# Substitutions in a nanobody designed against TBCC domain-containing protein 1

The target is the C-CAP/cofactor C-like domain of *Xenopus laevis* TBCC domain-containing protein 1.

Target sequence: PHTHRMVVMSQISKQTLAKSSKTLVDARVKIHRCSDCYIYLLSPLRSVTVEKCQNCTIILGPVQTVLHIQMCYNVKIIAVCQRLSLLSTTNCTFHILTPTRPLFYCGNQGAVLAPFHIRYSMLEDHMAQTGL

Starting nanobody, numbered sequentially: QVQLVESGGGLVQAGGSLRLSCAASGRISSINTMGWYRQAPGKQRELVAAITANGIWFYGDFVKGRFTISRGNAKNTVYLQMNSLSVEDTAVYYCAASRNPDPDDDSISTSSMNYWGQGTQVTVSS

Structure prediction before any mutation:
Amino acid sequence: PHTHRMVVMSQISKQTLAKSSKTLVDARVKIHRCSDCYIYLLSPLRSVTVEKCQNCTIILGPVQTVLHIQMCYNVKIIAVCQRLSLLSTTNCTFHILTPTRPLFYCGNQGAVLAPFHIRYSMLEDHMAQTGL
Amino acid sequence: QVQLVESGGGLVQAGGSLRLSCAASGRISSINTMGWYRQAPGKQRELVAAITANGIWFYGDFVKGRFTISRGNAKNTVYLQMNSLSVEDTAVYYCAASRNPDPDDDSISTSSMNYWGQGTQVTVSS
């Protein structure tokens, strides 16, 4: 049995980055304390936590289990995911395609849910790989 | 040791189209990903589109299906077809390229462009 690789992206600022590497496939990802960034993680992912980020745009490949956003300010998230979970988010926009109802825990203000709208070449294949 | 030269920018009316071209020269065997970024005055440089040598592509979220990236047969030229242009698309458009990815490094990878062109101005009038 394989363990799920943990990938941590922390304290990145004022950058655009995109990854579609094999190291992200089926990974548990944490995006932590990033500011003023555009982040593209274009692989099928196991789970994603976005925490303490501000003024970022984050585009993800399909998230097989949970996409959890907490303690974020002015963040845009674009993803397909099994479940969306929000805690203490402020002025964040979620362009999400999900088969389940989003979970709103406490402390959310100004959250906007919007249609999923992005394209990349492997999107359909990655959705198939994650059962989404 | 790699040079990128853009062409095809200019002035166009809203709703119109432009096709940008970028040619790479020099030690091009080390290039994997080529793409386009744009920057309007006072704004952060943002990804428009990128394509790898093996044809994997992706677009910035604002593109919304209006632009198409493609790569020439020799793989040292990249094109951006821009349709349905609006005033918000006014910017300097830069060609960019990255070296082959480092699959074991979880820092910046294929989007971390190593080479940049001088830019070509695109101006969309209403």

All structures and outcomes described here come from computation, not from experimental measurement.

## I56V/W57M/Y59D/S111Q

After I56V/W57M/Y59D/S111Q, the binder is predicted to hold the target far more loosely than the starting design, which remains the incumbent. Originally, W57 in CDR2 lies against the target loop at R119, Y120 and S121, its neighbours I56 and Y59 only graze the target, and S111 in CDR3 rests on target L17. The mutant cannot be placed reliably, so no single change can be blamed.

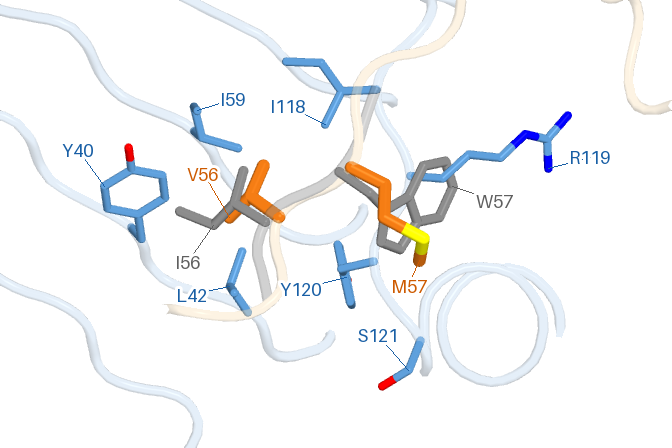
W57M and I56V near target R119, Y120 and S121, with the old binder overlaid on the new pose (old side chains gray, new ones orange, target residues blue). Here and below, any dashes link polar atoms that lie close in one sampled model; the text goes by what most predictions agree on, which may be fewer bonds.

## W57K/I108F

With W57K/I108F in place, predicted binding stays level, and neither change is kept. Binder K57 loses the tryptophan's packing but retains the backbone hydrogen bonds to target S121. In CDR3, where I108 had no stable contact, F108 pairs its backbone with target A18 and packs against A18 and S20, while binder F58 and T110 lose their contacts with that alanine. Gains and losses may cancel.

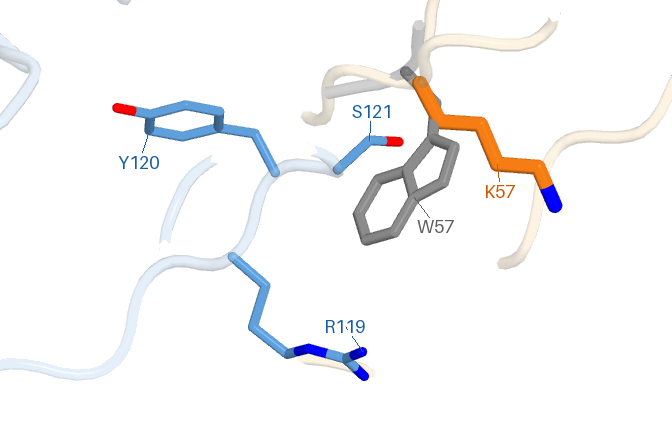
W57K beside target R119, Y120 and S121.

## I56N

Computationally, the binder carrying I56N binds comparably to the incumbent, and the change is dropped. The polar asparagine settles against target M122, which isoleucine only brushed. Elsewhere, binder D104 engages target K22, but packing on target Y120 and H117 is reduced, suggesting an even exchange.

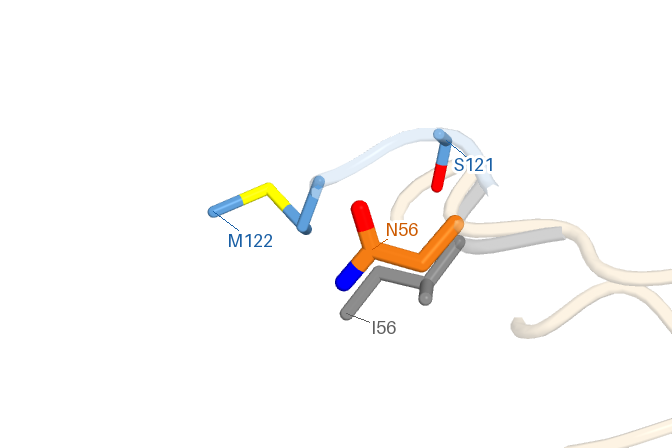
I56N beside target S121 and M122.

## M34F/W57K/D106V/I108F

For the M34F/W57K/D106V/I108F mutant, predicted affinity improves, and it becomes the incumbent. Binder V106 forms a backbone hydrogen bond with target S20, where aspartate made no lasting contact. F108 pairs with target A18 and packs against A18, K19 and L42, so CDR3 now runs alongside a target strand. Binder K57 keeps its bonds to target S121.

Because W57K/I108F alone is neutral, the gain appears to need M34F, D106V or both. Valine favors extended backbones and plausibly suits this pairing, although an indirect effect of F34, away from the interface in CDR1, cannot be excluded.

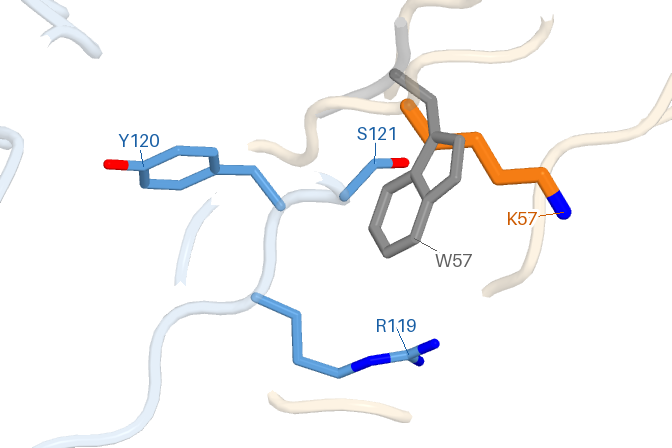
W57K in this mutant, with target R119, Y120 and S121.

## K57H/F58I/D105L/T110S

The K57H/F58I/D105L/T110S mutant's modelled grip is far looser than the incumbent's, and it is discarded. All four original residues touch the target: K57 bonds to target S121, F58 packs against target S20, L42 and Y120, D105 bonds to target S21, and T110 pairs with target T16. Leucine cannot replace aspartate as a side-chain hydrogen-bond acceptor, and isoleucine lacks phenylalanine's flat ring. Without a dependable pose, these remain only possible causes.

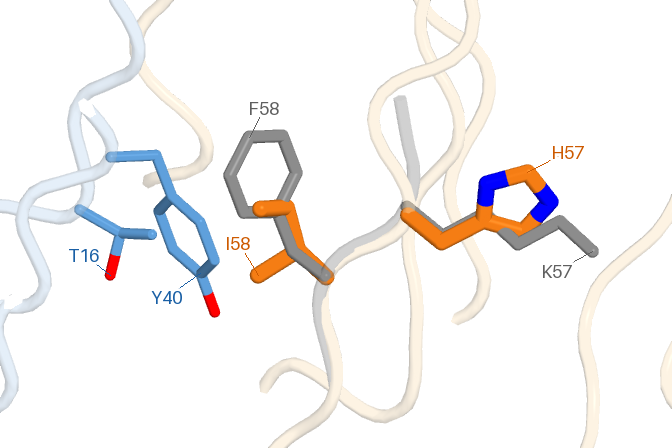
F58I and K57H with target T16 and Y40, the old binder overlaid on the new pose.

## I56H/Y59R/S109M/T110N

After I56H/Y59R/S109M/T110N, the binder is expected to hold on far more loosely, so the incumbent stands. Binder I56 and Y59 are peripheral, whereas S109 rests on target L17 and hydrogen-bonds to target A18, next to the pairing of T110 with target T16. Methionine removes a hydroxyl and adds bulk within this closely paired stretch. That could disrupt it, but the mutant's placement is too uncertain to tell.

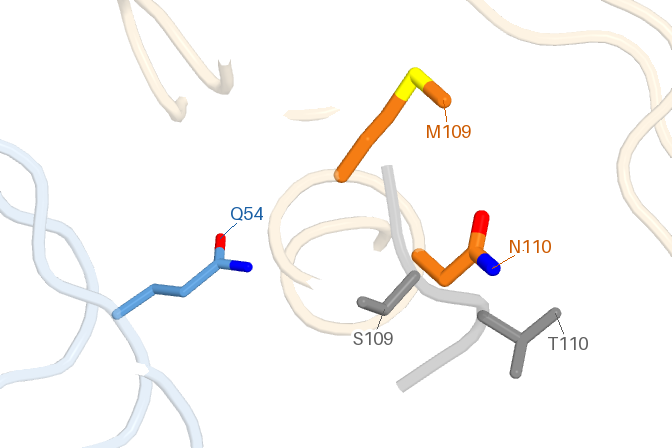
S109M and T110N with target Q54, the old binder overlaid on the new pose.

## S107D

With S107D in place, predicted binding rises, and the change is carried forward. This CDR3 position trades a hydrogen bond to the backbone of target A18 for packing against target K19. A carboxylate near that lysine probably offers favorable electrostatics, although no salt bridge is seen in this model.

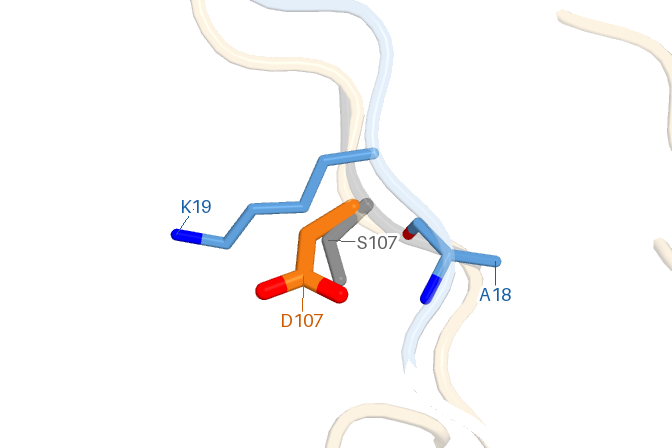
S107D beside target A18 and K19.

## F108L

Computationally, the binder carrying F108L binds far less favorably than the incumbent, which is retained. Phenylalanine pairs with target A18 and packs against A18 and K19. Leucine instead pairs with target T16, two residues along the strand, and packs against T16 and A18. The pose shifts, and framework residues Q44 and R45 lose contacts with target K14, D36 and T16. This isolated change suggests that the aromatic ring helps seat CDR3 in a way that a smaller, branched hydrophobe does not.

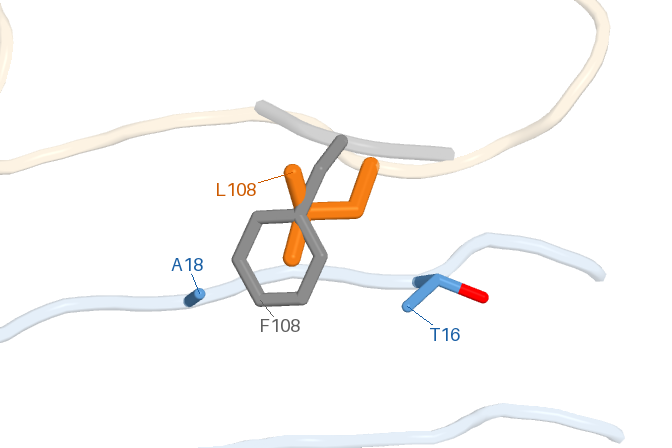
F108L with target T16 and A18, the old binder overlaid on the new pose.

## N114S

For the N114S mutant, computed affinity holds steady, and the change is not adopted. Neither asparagine nor serine makes a persistent target contact from this late CDR3 position, consistent with the neutral result.

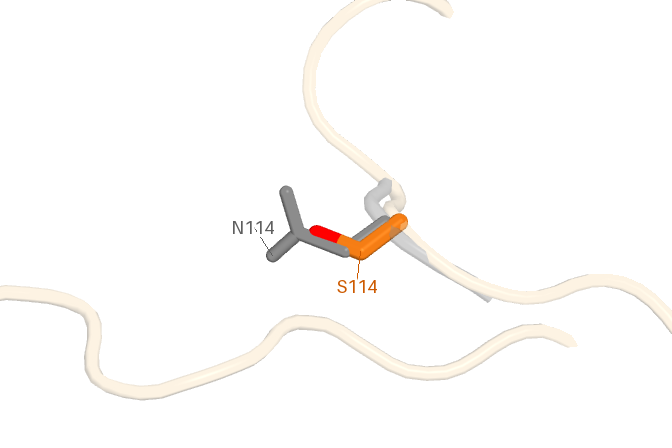
N114S, with no target residue near enough to draw.

## I56S/T110V

The I56S/T110V mutant's predicted grip is tighter than before, making it the new incumbent. Binder V110 preserves threonine's backbone pairing and packing with target T16. S56 gives up most of isoleucine's contact with target S121 and M122, while framework Q44 gains packing on target Y38. Replacing threonine's hydroxyl with a methyl keeps a strand-favoring branched shape and may ease burial, but the contacts do not clearly explain the gain, and neither change is tested alone.

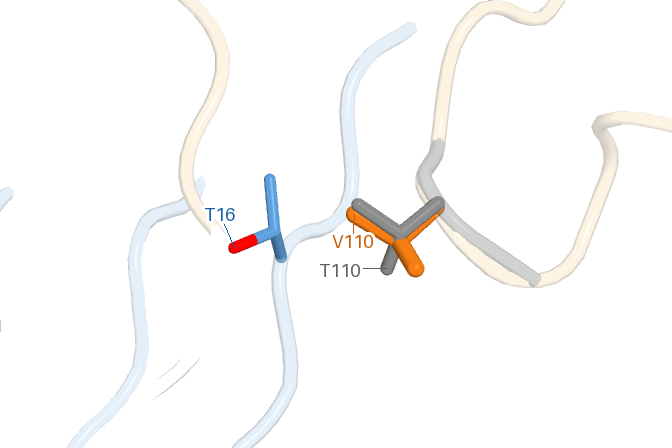
T110V beside target T16.

## S56I/F108L

After S56I/F108L, the modelled binder holds the target far more loosely than the incumbent does, and both changes are rejected. Binder L108 again pairs with target T16 instead of A18, and Q44 loses target K14, D36 and Y38. In the shifted pose, the restored I56 merely skims target S20. The resemblance to F108L alone points to the leucine as the main cause.

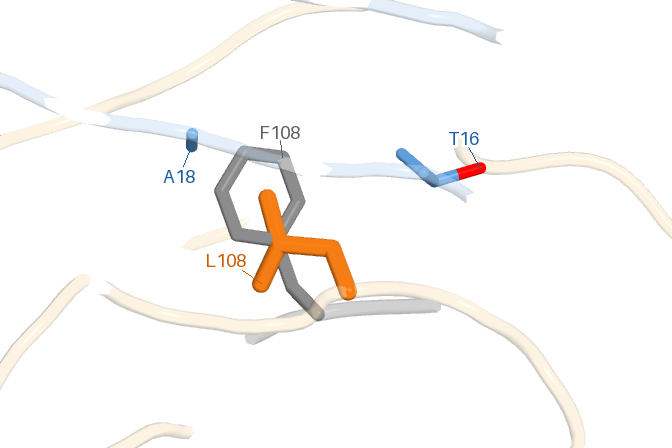
F108L in the double mutant, with target T16 and A18 and the old binder overlaid on the new pose.

## S56I/D107N/F108L/S112A

With S56I/D107N/F108L/S112A in place, computed binding falls, and the incumbent stays. The same slip appears, with binder L108 on target T16 and the Q44 contacts lost. The uncharged N107 lies against target L17, whereas aspartate lay against K19, and binder position 112 has no stable contact before or after. The decline is smaller than for S56I/F108L, so D107N or S112A may soften it.

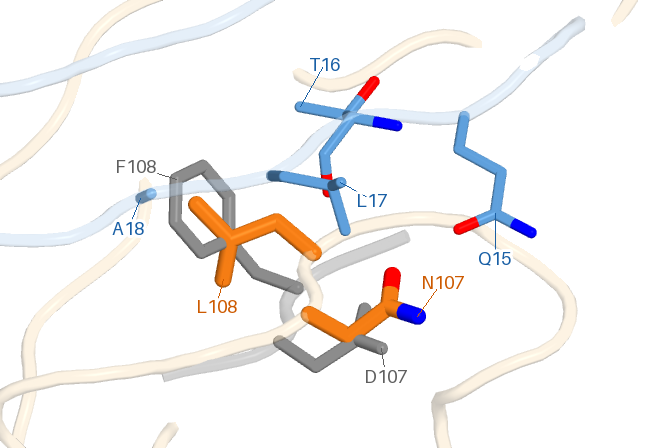
F108L and D107N with target Q15 to A18, the old binder overlaid on the new pose.

## F58Y/S109I

Computationally, the binder carrying F58Y/S109I compares very unfavorably with the incumbent and is set aside. It adopts a different pose: Y58 meets target V8, S10 and H32 instead of S20, L42 and Y120, and I109 pairs with target V8 instead of A18. An added hydroxyl near target L42, or a bulky replacement for the hydrogen-bonding serine, could disfavor the original site. The two effects cannot be separated here.

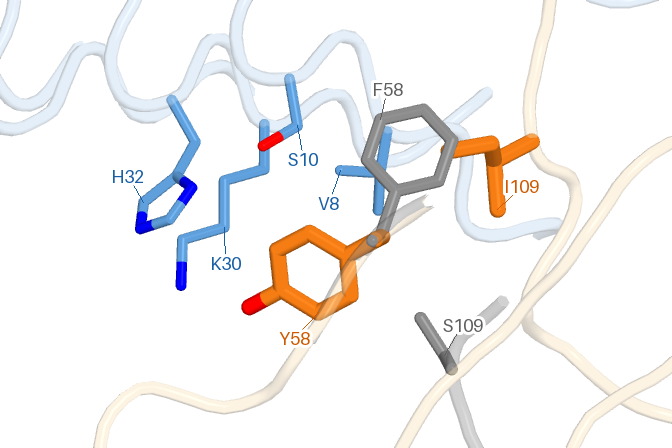
F58Y and S109I with target V8, S10, K30 and H32, the old binder overlaid on the new pose.

## I28T/T33I

For the I28T/T33I mutant, predicted affinity improves, and both changes join the incumbent. Neither CDR1 position contacts the target consistently, before or after. Binder V106 gains packing against target S20, which might reflect an indirect adjustment of CDR3, but the contacts otherwise leave the improvement unexplained.

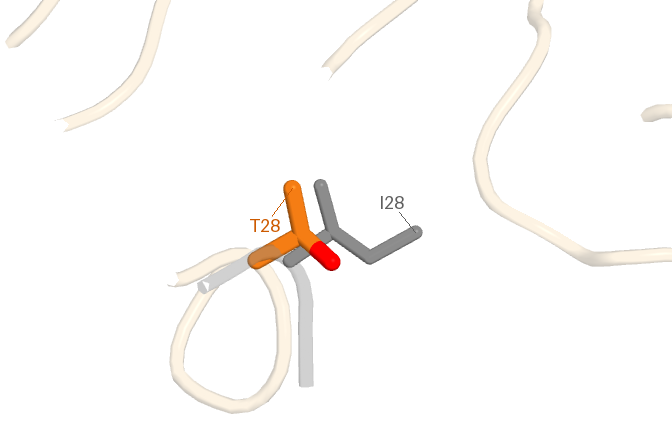
I28T, with no target residue near enough to draw.

## A53S/F108L

The A53S/F108L mutant's computed grip is looser than before, and it is not kept. Position 53 in CDR2 stays off the interface. This time L108 preserves the pairing with target A18, but it lacks the ring's contact with target K19. Binder D104 also releases target K22, which is taken up by binder D102 and D105. Leucine thus seems less suitable even when the strands stay in register.

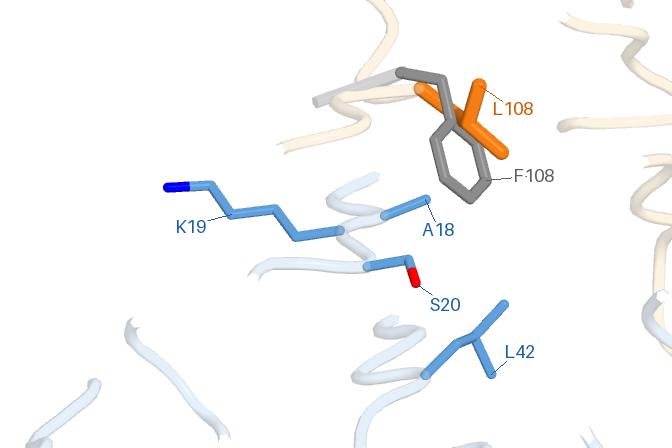
F108L among target A18, K19, S20 and L42.

## F58T/V106L

After F58T/V106L, the binder is predicted to hold on about as tightly as the incumbent, which is retained. T58 still touches target L42 and Y120, and L106 keeps the backbone bond to target S20, although neither packs against that serine. Binder F108 loses its packing on target K19, while D107 gains a salt bridge to that lysine and Y59 pairs with target R119. These gains may offset the losses, and in this combination position 58 does not need a ring.

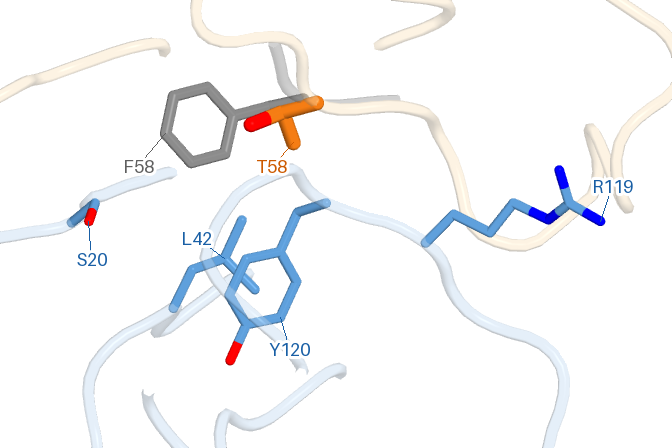
F58T among target S20, L42, R119 and Y120.

## Final design: I28T/T33I/M34F/I56S/W57K/D106V/S107D/I108F/T110V

The best design is the incumbent established by I28T/T33I. It is predicted to bind far better than the starting nanobody, and its interface is modelled with confidence.

Final sequence: QVQLVESGGGLVQAGGSLRLSCAASGRTSSINIFGWYRQAPGKQRELVAAITANGSKFYGDFVKGRFTISRGNAKNTVYLQMNSLSVEDTAVYYCAASRNPDPDDVDFSVSSMNYWGQGTQVTVSS

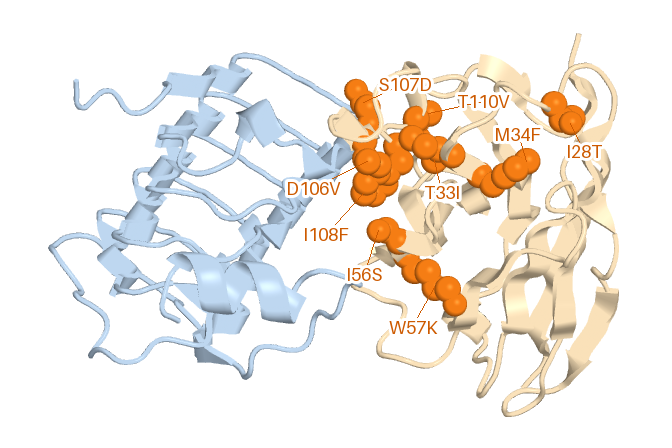
The whole final complex, with the target pale blue, the binder pale orange and side chains that differ from the start as orange spheres.

The predictions favor a CDR3 that pairs backbone to backbone along target T16 to K22, through binder D104, V106, F108, S109 and V110. The best-supported side-chain preferences are phenylalanine at 108 and aspartate at 107, both near target K19. Valines at 106 and 110 fit this extended stretch, though each is introduced with other changes. The best design also keeps a small hydrogen-bonding serine at 109 and aspartates at 104 and 105, the latter two facing target K22 and S21.

In CDR2, position 57 bonds to target S121 through its backbone with either tryptophan or lysine, while position 58 covers target L42 and Y120 with phenylalanine or threonine. The unvaried framework adds Q44 against target K14 and D36, L47 against target Y40, and a salt bridge from D61 to target K76.

The predictions argue against leucine at 108, which accompanies weaker modelled binding in every background tried and usually a slipped register. Bulky residues at 109 also look best avoided, although that evidence comes only from combined changes.